Designing a minibinder against a DUF7716 domain-containing protein

The target is a DUF7716 domain-containing protein, or possibly one domain of it: MTNQMKKIKFADVLSDVANLDWEDALYLPKNKEEWGLNCEAIIENPDNYEDCDVDDNPVAMSKINYRYVLLCDDLLSIIKNLQEQSAWYDLDNAYKAFIFYFENDSFIKLNA

The starting design is a minibinder of 92 residues: MSIYAHPRFPERVQRIIYRIKALFKRLTRLLSDDADSEEVYRVIDEIGRLLDELEEVYREGGNEEVLEYIEKTRRIHARRLKRILRYIEKRR

Computed backbone of the complex, before any changes:
């Protein structure tokens, strides 16, 4: 059992999605205006928490102004989809694909 | 392809998972709006039915990678449903 509040730069999460555990979830600051490649993310198994709110957000995350965002499985799918569309992959495009998926429940189309 | 959340898997599996995710979003809105409990439990029942459908697809067999994904994703969403049911119980 390690520190459940370990923060990782979101850019590092997106650059190494293959090493994420499928069962873990992504948590980001509640205020979406703070989101970006340089913000700190938390990757944690949601089953480590007993008390959650209606959005499946653990009470412990709410206390530090973090919120559930997506499953790590979703992040893997987003990055794989992006790589199939583009001969090149960079973190700015990865972040845009993530935001598009979060907002639209669908994958970004780069030549749209 | 662009209408499904998980393009790396068969369309049937993708459709079920997309529907489950949409229903969780609806459930969250209903609970946040203090909606009628009949509507809340109707959505919960439909999520449960879709989870049962994933189990049936798993039992039909097929590609090992797809079966592993079905098992894991069913477990994840079933556990999420349990957490929401616990939330509802604590608030009622």
């Amino acid at each position: 059992m390690t520190n459940q509040m370990k923060k990782i730069k979101f850019a590092d999460v997106l650059s190494d999605v293959a090493n994420l555990d499928w069962e873990d979830a992504l948590y980001l600051p509640k205020n979406k205006e703070e989101w970006g490649l340089n913000c700190e993310a938390i990757i944690e198994n949601p089953d480590n928490y007993e008390d959650c709110d209606v959005d499946d957000n653990p009470v412990a995350m709410s206390k530090i102004n973090y919120r559930y965002v997506l499953l790590c499985d979703d992040l893997l799918s987003i990055i794989k989809n992006l790589q199939e569309q583009s001969a090149w992959y960079d973190l700015d495009n990865a972040y845009k694909a993530f935001i598009f998926y979060f907002e639209n429940d669908s994958f970004i189309k780069l030549n749209a | 392809m662009s209408i499904y959340a998980h393009p790396r898997f068969p369309e049937r599996v993708q459709r079920i998972i997309y529907r489950i995710k949409a229903l969780f979003k609806r459930l969250t809105r209903l609970l946040s709006d203090d909606a009628d409990s009949e509507e809340v439990y109707r959505v919960i029942d439909e999520i449960g039915r879709l989870l049962d459908e994933l189990e049936e697809v798993y039992r039909e067999g097929g590609n090992e990678e797809v079966l592993e994904y079905i098992e894991k994703t069913r477990r994840i969403h079933a556990r999420r449903l349990k957490r929401i049911l616990r939330y509802i119980e604590k608030r009622r």

The site is rich in acidic residues. It includes the target's W22 and E23, a stretch from P46 to D56 that is largely loop, a strand bearing L71, a helix beginning near D73 and D74, and the region from Y101 to F107. The binder meets it with an N-terminal loop, helix 1 and helix 3. At the start, the binder's K21 and K25 in helix 1 form salt bridges with the target's D74 and D105, while helix 3 runs from the target's W22 toward its acidic loop.

All structures and effects on binding here are computed, judged from a modelled interface rather than measured. Every mutation is in the binder, and each design is built on the running best.

1. With E68F and R75K together, is the binder predicted to hold the target less tightly? No, about equally tightly. Both mutations lie in helix 3. E68 has no lasting contact, whereas F68 rests against the target's W22. Meanwhile, the shorter K75 loses the salt bridge that R75 makes with the target's E23. The gain and loss may cancel, or both may matter little. The starting design remains the running best.

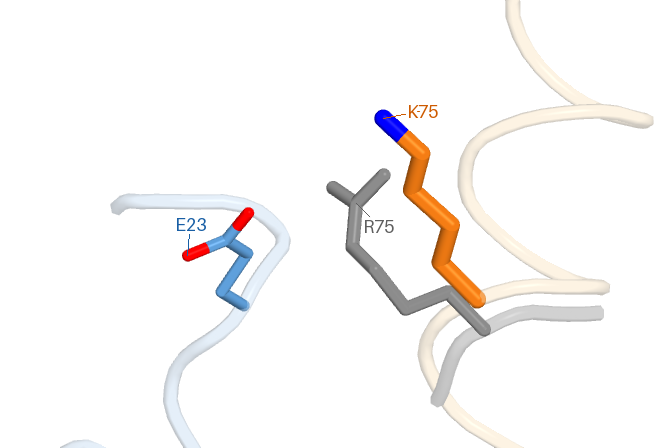
R75K beside the target's E23, with the old side chain gray, the new one orange and the target's residues blue, as in every close-up. Dashes in these pictures mark polar contacts in a single prediction; the text counts only contacts that most of the models share.

2. Is the binder expected to be worse after I76F than the running best? Yes, its predicted binding is worse. In helix 3, I76 sits against the target's E23 and L71. F76 keeps L71 but meets the target's P46 instead of E23, the binder shifts, and its R75 loses the salt bridge to the target's E23. The rigid ring probably needs more room than this spot offers, and isoleucine stays.

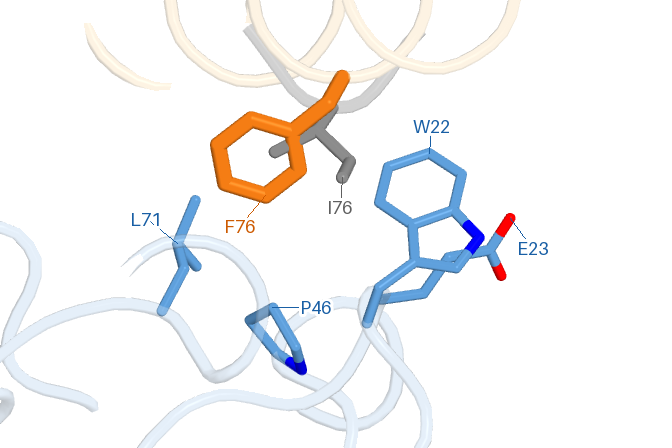
I76F with the target's W22, E23, P46 and L71.

3. Which describes the prediction for K21Y: better, worse or a tie? Worse, by a wide margin. K21 in helix 1 pairs with the target's D74 and hydrogen-bonds to its Y101. With tyrosine there, the binder cannot be placed reliably, so the new contacts are unknown. Trading a positive charge for a bulky neutral ring next to an aspartate is a plausible cause. The mutation is dropped.

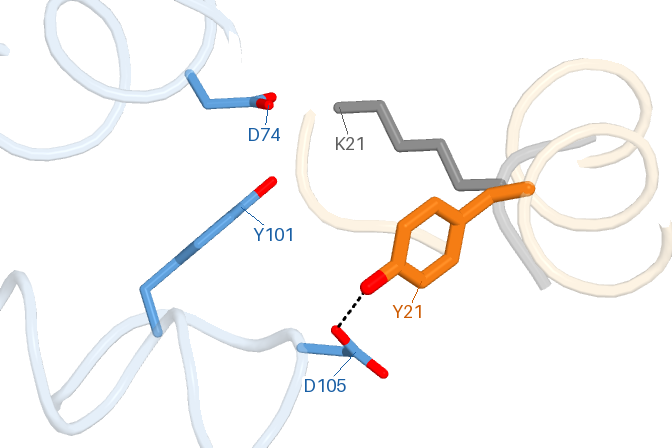
K21Y with the target's D74, Y101 and D105.

4. Does I84M loosen the binder's modelled grip on the target? No, the predicted grip tightens. I84 in helix 3 makes no consistent contact, but M84 reaches the target's V54, and the binder's T28 gains a hydrogen bond to the backbone of that same valine. The longer, more flexible methionine seems to help seat this target loop against both helices. I84M is carried forward.

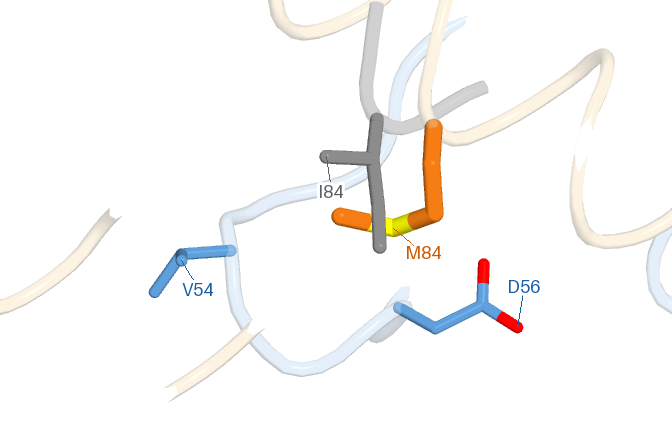
I84M with the target's V54 and D56.

5. Does Y4Q make a worse predicted binder than the running best? No, it is expected to bind about the same. Y4, in the N-terminal loop, only grazes the target's F107, while Q4 lies against it. The closer contact brings no evident benefit, which suggests that little depends on having a ring here. The running best keeps Y4.

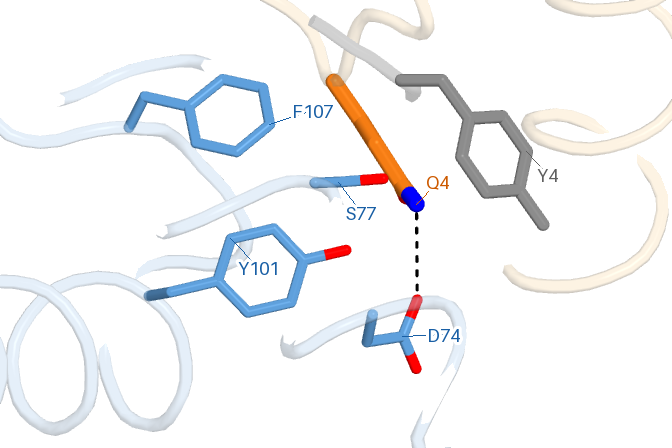
Y4Q with the target's D74, S77, Y101 and F107, the old binder laid onto the new pose.

6. Is K21R predicted to be better, worse or tied? Worse. In the running best, K21 forms a salt bridge with the target's D74. R21 keeps that bridge and adds a hydrogen bond to the target's Y101, so the contacts do not explain the decline. Charge alone appears insufficient, and the slender lysine may fit better than either arginine's broad head or tyrosine's ring. K21 stays.

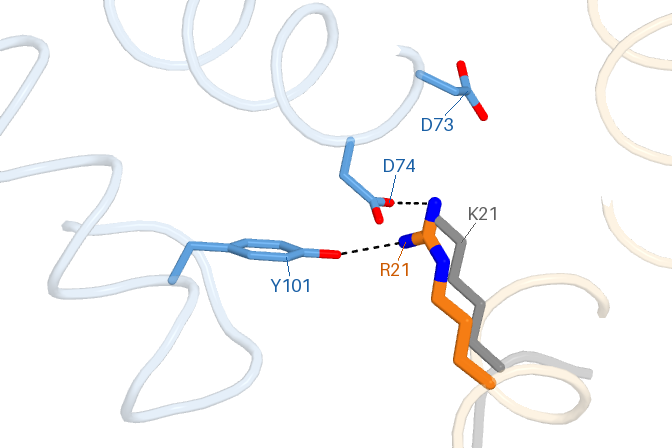
K21R with the target's D73, D74 and Y101.

7. With L31W, is the binder expected to cling less well? Yes, predicted binding is much weaker. L31 in helix 1 makes a nonpolar contact with the target's V54, and the tryptophan design yields no trustworthy placement on the target. Tryptophan is also hydrophobic, so its much greater bulk is the likely problem beside this loop. Leucine is retained.

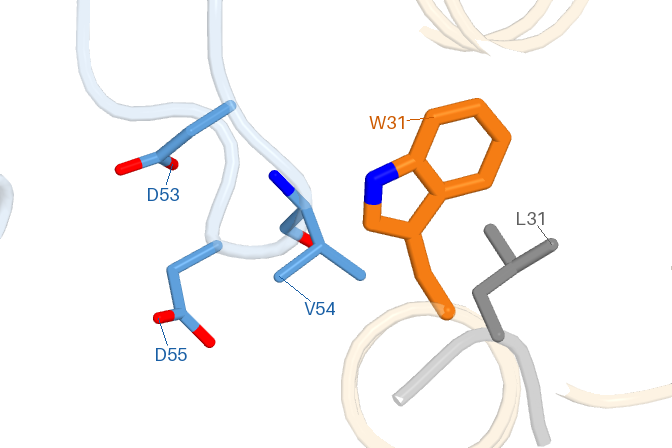
L31W with the target's D53, V54 and D55, the variant laid onto the earlier design's pose.

8. After H6L, does the binder fall behind the running best? Yes, it is predicted to bind worse. H6, in the N-terminal loop, has no stable partner in the running best, while L6 leans on the target's K80 and E84. An added contact need not be a favorable one: leucine cannot hydrogen-bond with these charged side chains, and may suit a polar surface poorly. The mutation is set aside.

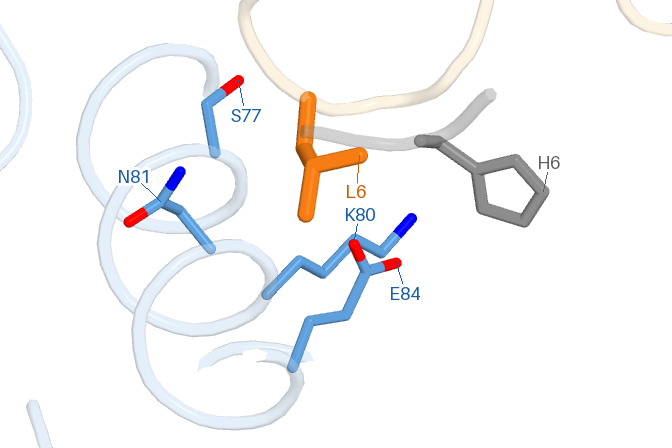
H6L with the target's S77, K80, N81 and E84, the old binder laid onto the new pose.

9. Better, worse or a tie: what is the prediction for P7Y with R83K? Worse. In the binder's loop, P7 touches the target's E84, whereas Y7 spreads over the target's S77, N81, E84 and F107 and hydrogen-bonds to E84. In helix 3, R83 lies against the target's P46 and forms salt bridges with its D47 and D56. K83 instead hydrogen-bonds to the target's backbone at P46 and Y49, and the binder shifts. The lost salt bridges are a reasonable suspect, but neither mutation is tested alone. Both are dropped.

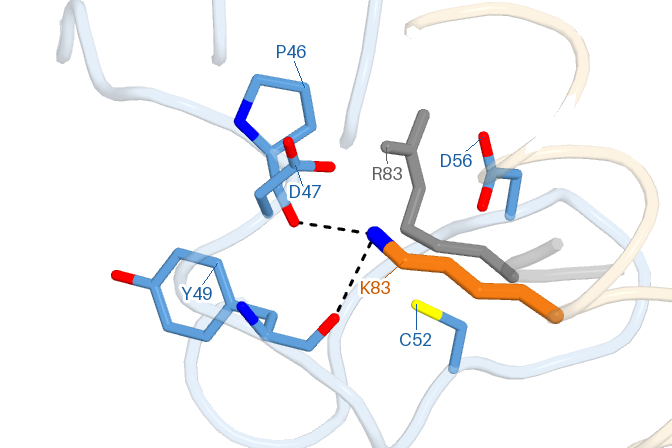
R83K with the target's P46, D47, Y49, C52 and D56.

10. Do T28S and K72R together weaken the predicted hold on the target? No, the modelled hold is stronger. In helix 1, S28 keeps threonine's hydrogen bond to the backbone of the target's V54, and hydrogen-bonds to the target's D55, which T28 merely rests against. In helix 3, R72 lies on the target's W22 as K72 does, and adds a salt bridge to its D73. Elsewhere, the binder's K21 regains its hydrogen bond to the target's Y101, and the binder's R80 and M84 settle against the target's D56, though I76 loses touch with the target's E23. Either new polar contact could contribute, so the credit cannot be divided. Both mutations join I84M in the running best.

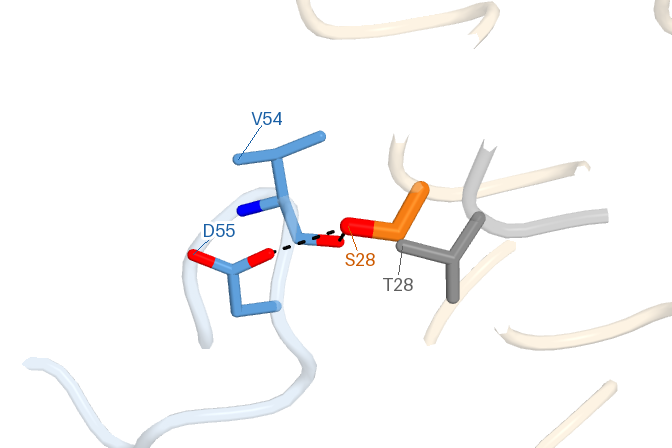
T28S with the target's V54 and D55.

11. Is the R86Q design expected to be a poorer binder than the running best? Yes, it is computed to bind worse. R86 in helix 3 only brushes the target's E50, and Q86 has no persistent contact. So faint a contact explains little, although removing a positive charge near the target's acidic loop may weaken longer-range attraction. R86 stays.

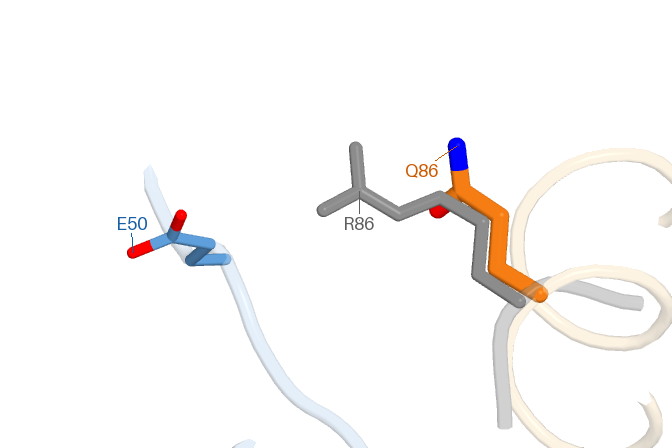
R86Q with the target's E50.

12. How should I76L be labelled: better, worse or a tie? Better, with a large predicted gain. In the running best, I76 contacts the target's W22 and L71, and L76 keeps these while also reaching its E23. In the binder's loop, H6 now meets the target's E84 and F9 its S77, although the binder's R8 comes close to the like-charged K80 of the target. Leucine is the same size as isoleucine but branches farther from the backbone. Taken with I76F, this suggests that shape matters more here than added bulk. I76L is carried forward.

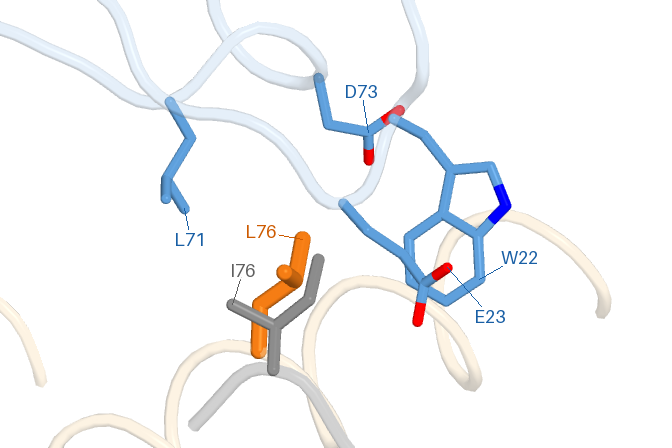
I76L with the target's W22, E23, L71 and D73.

13. With A22R, is the binder predicted to stick less firmly? No, about as firmly as before. A22 in helix 1 has no regular partner, while R22 lies against the target's D105 and forms a salt bridge with it. The binder's F9 also gains contact with the target's K80, N81 and E84. The binder's K25 already pairs with that aspartate, which may make another positive charge redundant. The running best is unchanged.

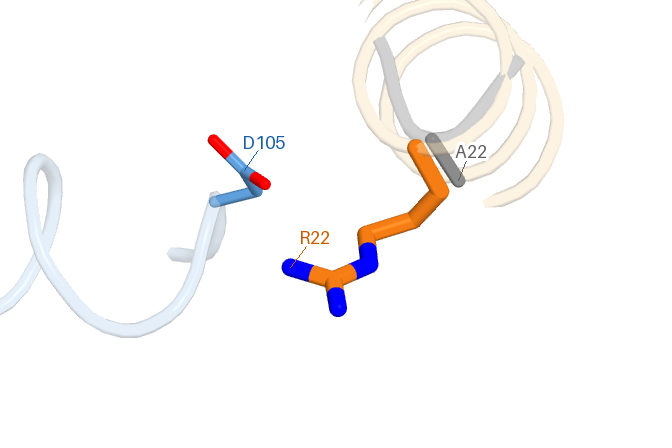
A22R with the target's D105.

14. Does T73K leave the binder worse off than the running best? No, predicted binding is about the same. T73 in helix 3 hardly reaches the target's D73, whereas K73 forms salt bridges with the target's D73 and D74. The binder's K21 also gains a bridge to the target's D105, and its R75 settles on the target's W22. However, the binder's H6, F9 and Y18 lose their contacts with the target's E84, S77 and D105, respectively. These changes may offset one another, and the mutation is not kept.

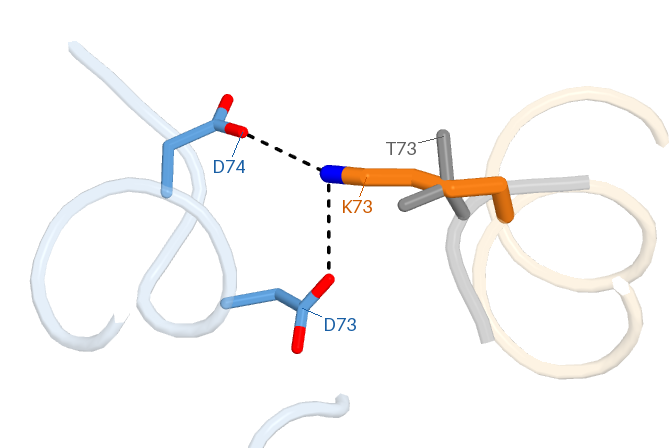
T73K with the target's D73 and D74.

15. On the present running best, does H6L come out better, worse or tied? Its predicted binding is worse again. H6 now rests against the target's N81 and E84, while L6 keeps N81 and exchanges E84 for the target's F107. Even with a nonpolar partner, leucine falls short, supporting the inference that polar histidine better suits this face of the target's helix. H6 stays.

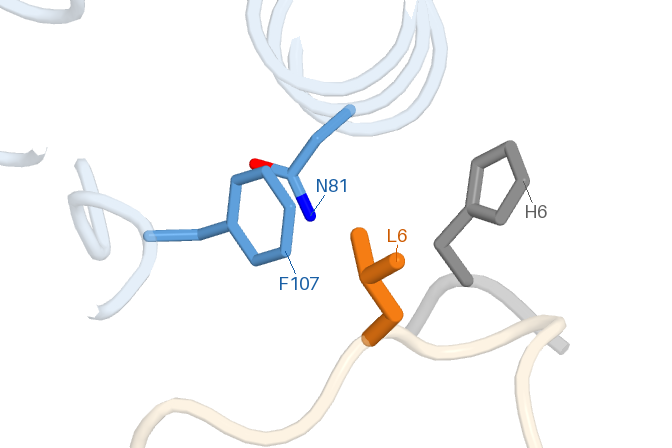
H6L with the target's N81 and F107, the old binder laid onto the new pose.

16. With K21R and R75I, is the binder expected to grip less tightly? Yes, the predicted grip is weaker. R21 preserves the salt bridge to the target's D74 and the contact with its Y101, but loses lysine's contact with its D105. I75 sits against the target's W22, which R75 only skims. The binder's F9 leaves the target's S77, and its R8 moves away from the target's K80. K21R alone does worse in design 6, making it the likelier cause, though the effect of R75I is not isolated. Neither is kept.

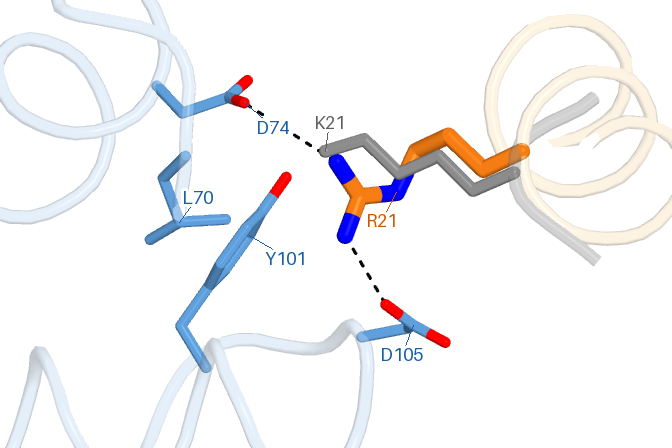
K21R with the target's L70, D74, Y101 and D105.

The best overall is design 12, which carries T28S, K72R, I76L and I84M. It is predicted to bind far better than the start, with a confidently modelled interface.

Its sequence is: MSIYAHPRFPERVQRIIYRIKALFKRLSRLLSDDADSEEVYRVIDEIGRLLDELEEVYREGGNEEVLEYIERTRRLHARRLKRMLRYIEKRR

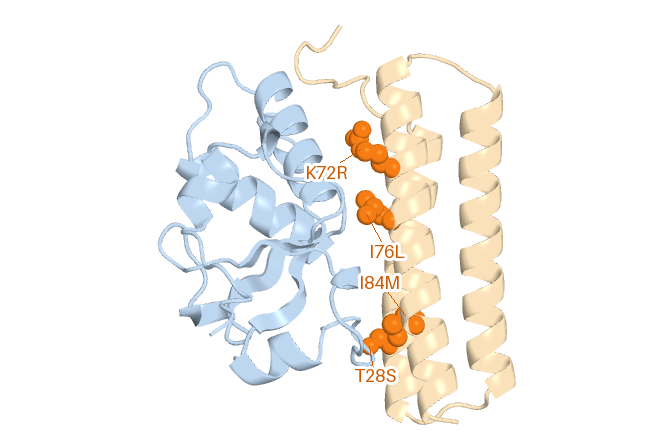
The whole final complex, with the target pale blue, the binder pale orange and the side chains that differ from the start as orange spheres.

Against this target, the predictions favor positive side chains facing the acidic surface. The binder's K21 and K25 pair with the target's D74 and D105. Along helix 3, R72 pairs with the target's D73, R79 with its E23, R80 with its D56, R83 with its D47 and D56, and K90 with its D51. Lysine is preferred over arginine or tyrosine at binder position 21, and arginine over glutamine at 86. Extra positive charges at 22 or 73 bring no clear gain.

Among these charges, the predictions favor medium-sized nonpolar side chains: leucine at binder position 76 against the target's W22 and L71, and leucine at 31 and methionine at 84 around its V54, where the binder's Y87 also lies. Polar side chains suit other spots, with histidine at 6 and a hydrogen-bonding serine at 28, the latter tested only together with R72. The mutations to avoid are bulky aromatics at 21, 31 and 76, leucine at 6, and P7Y combined with R83K.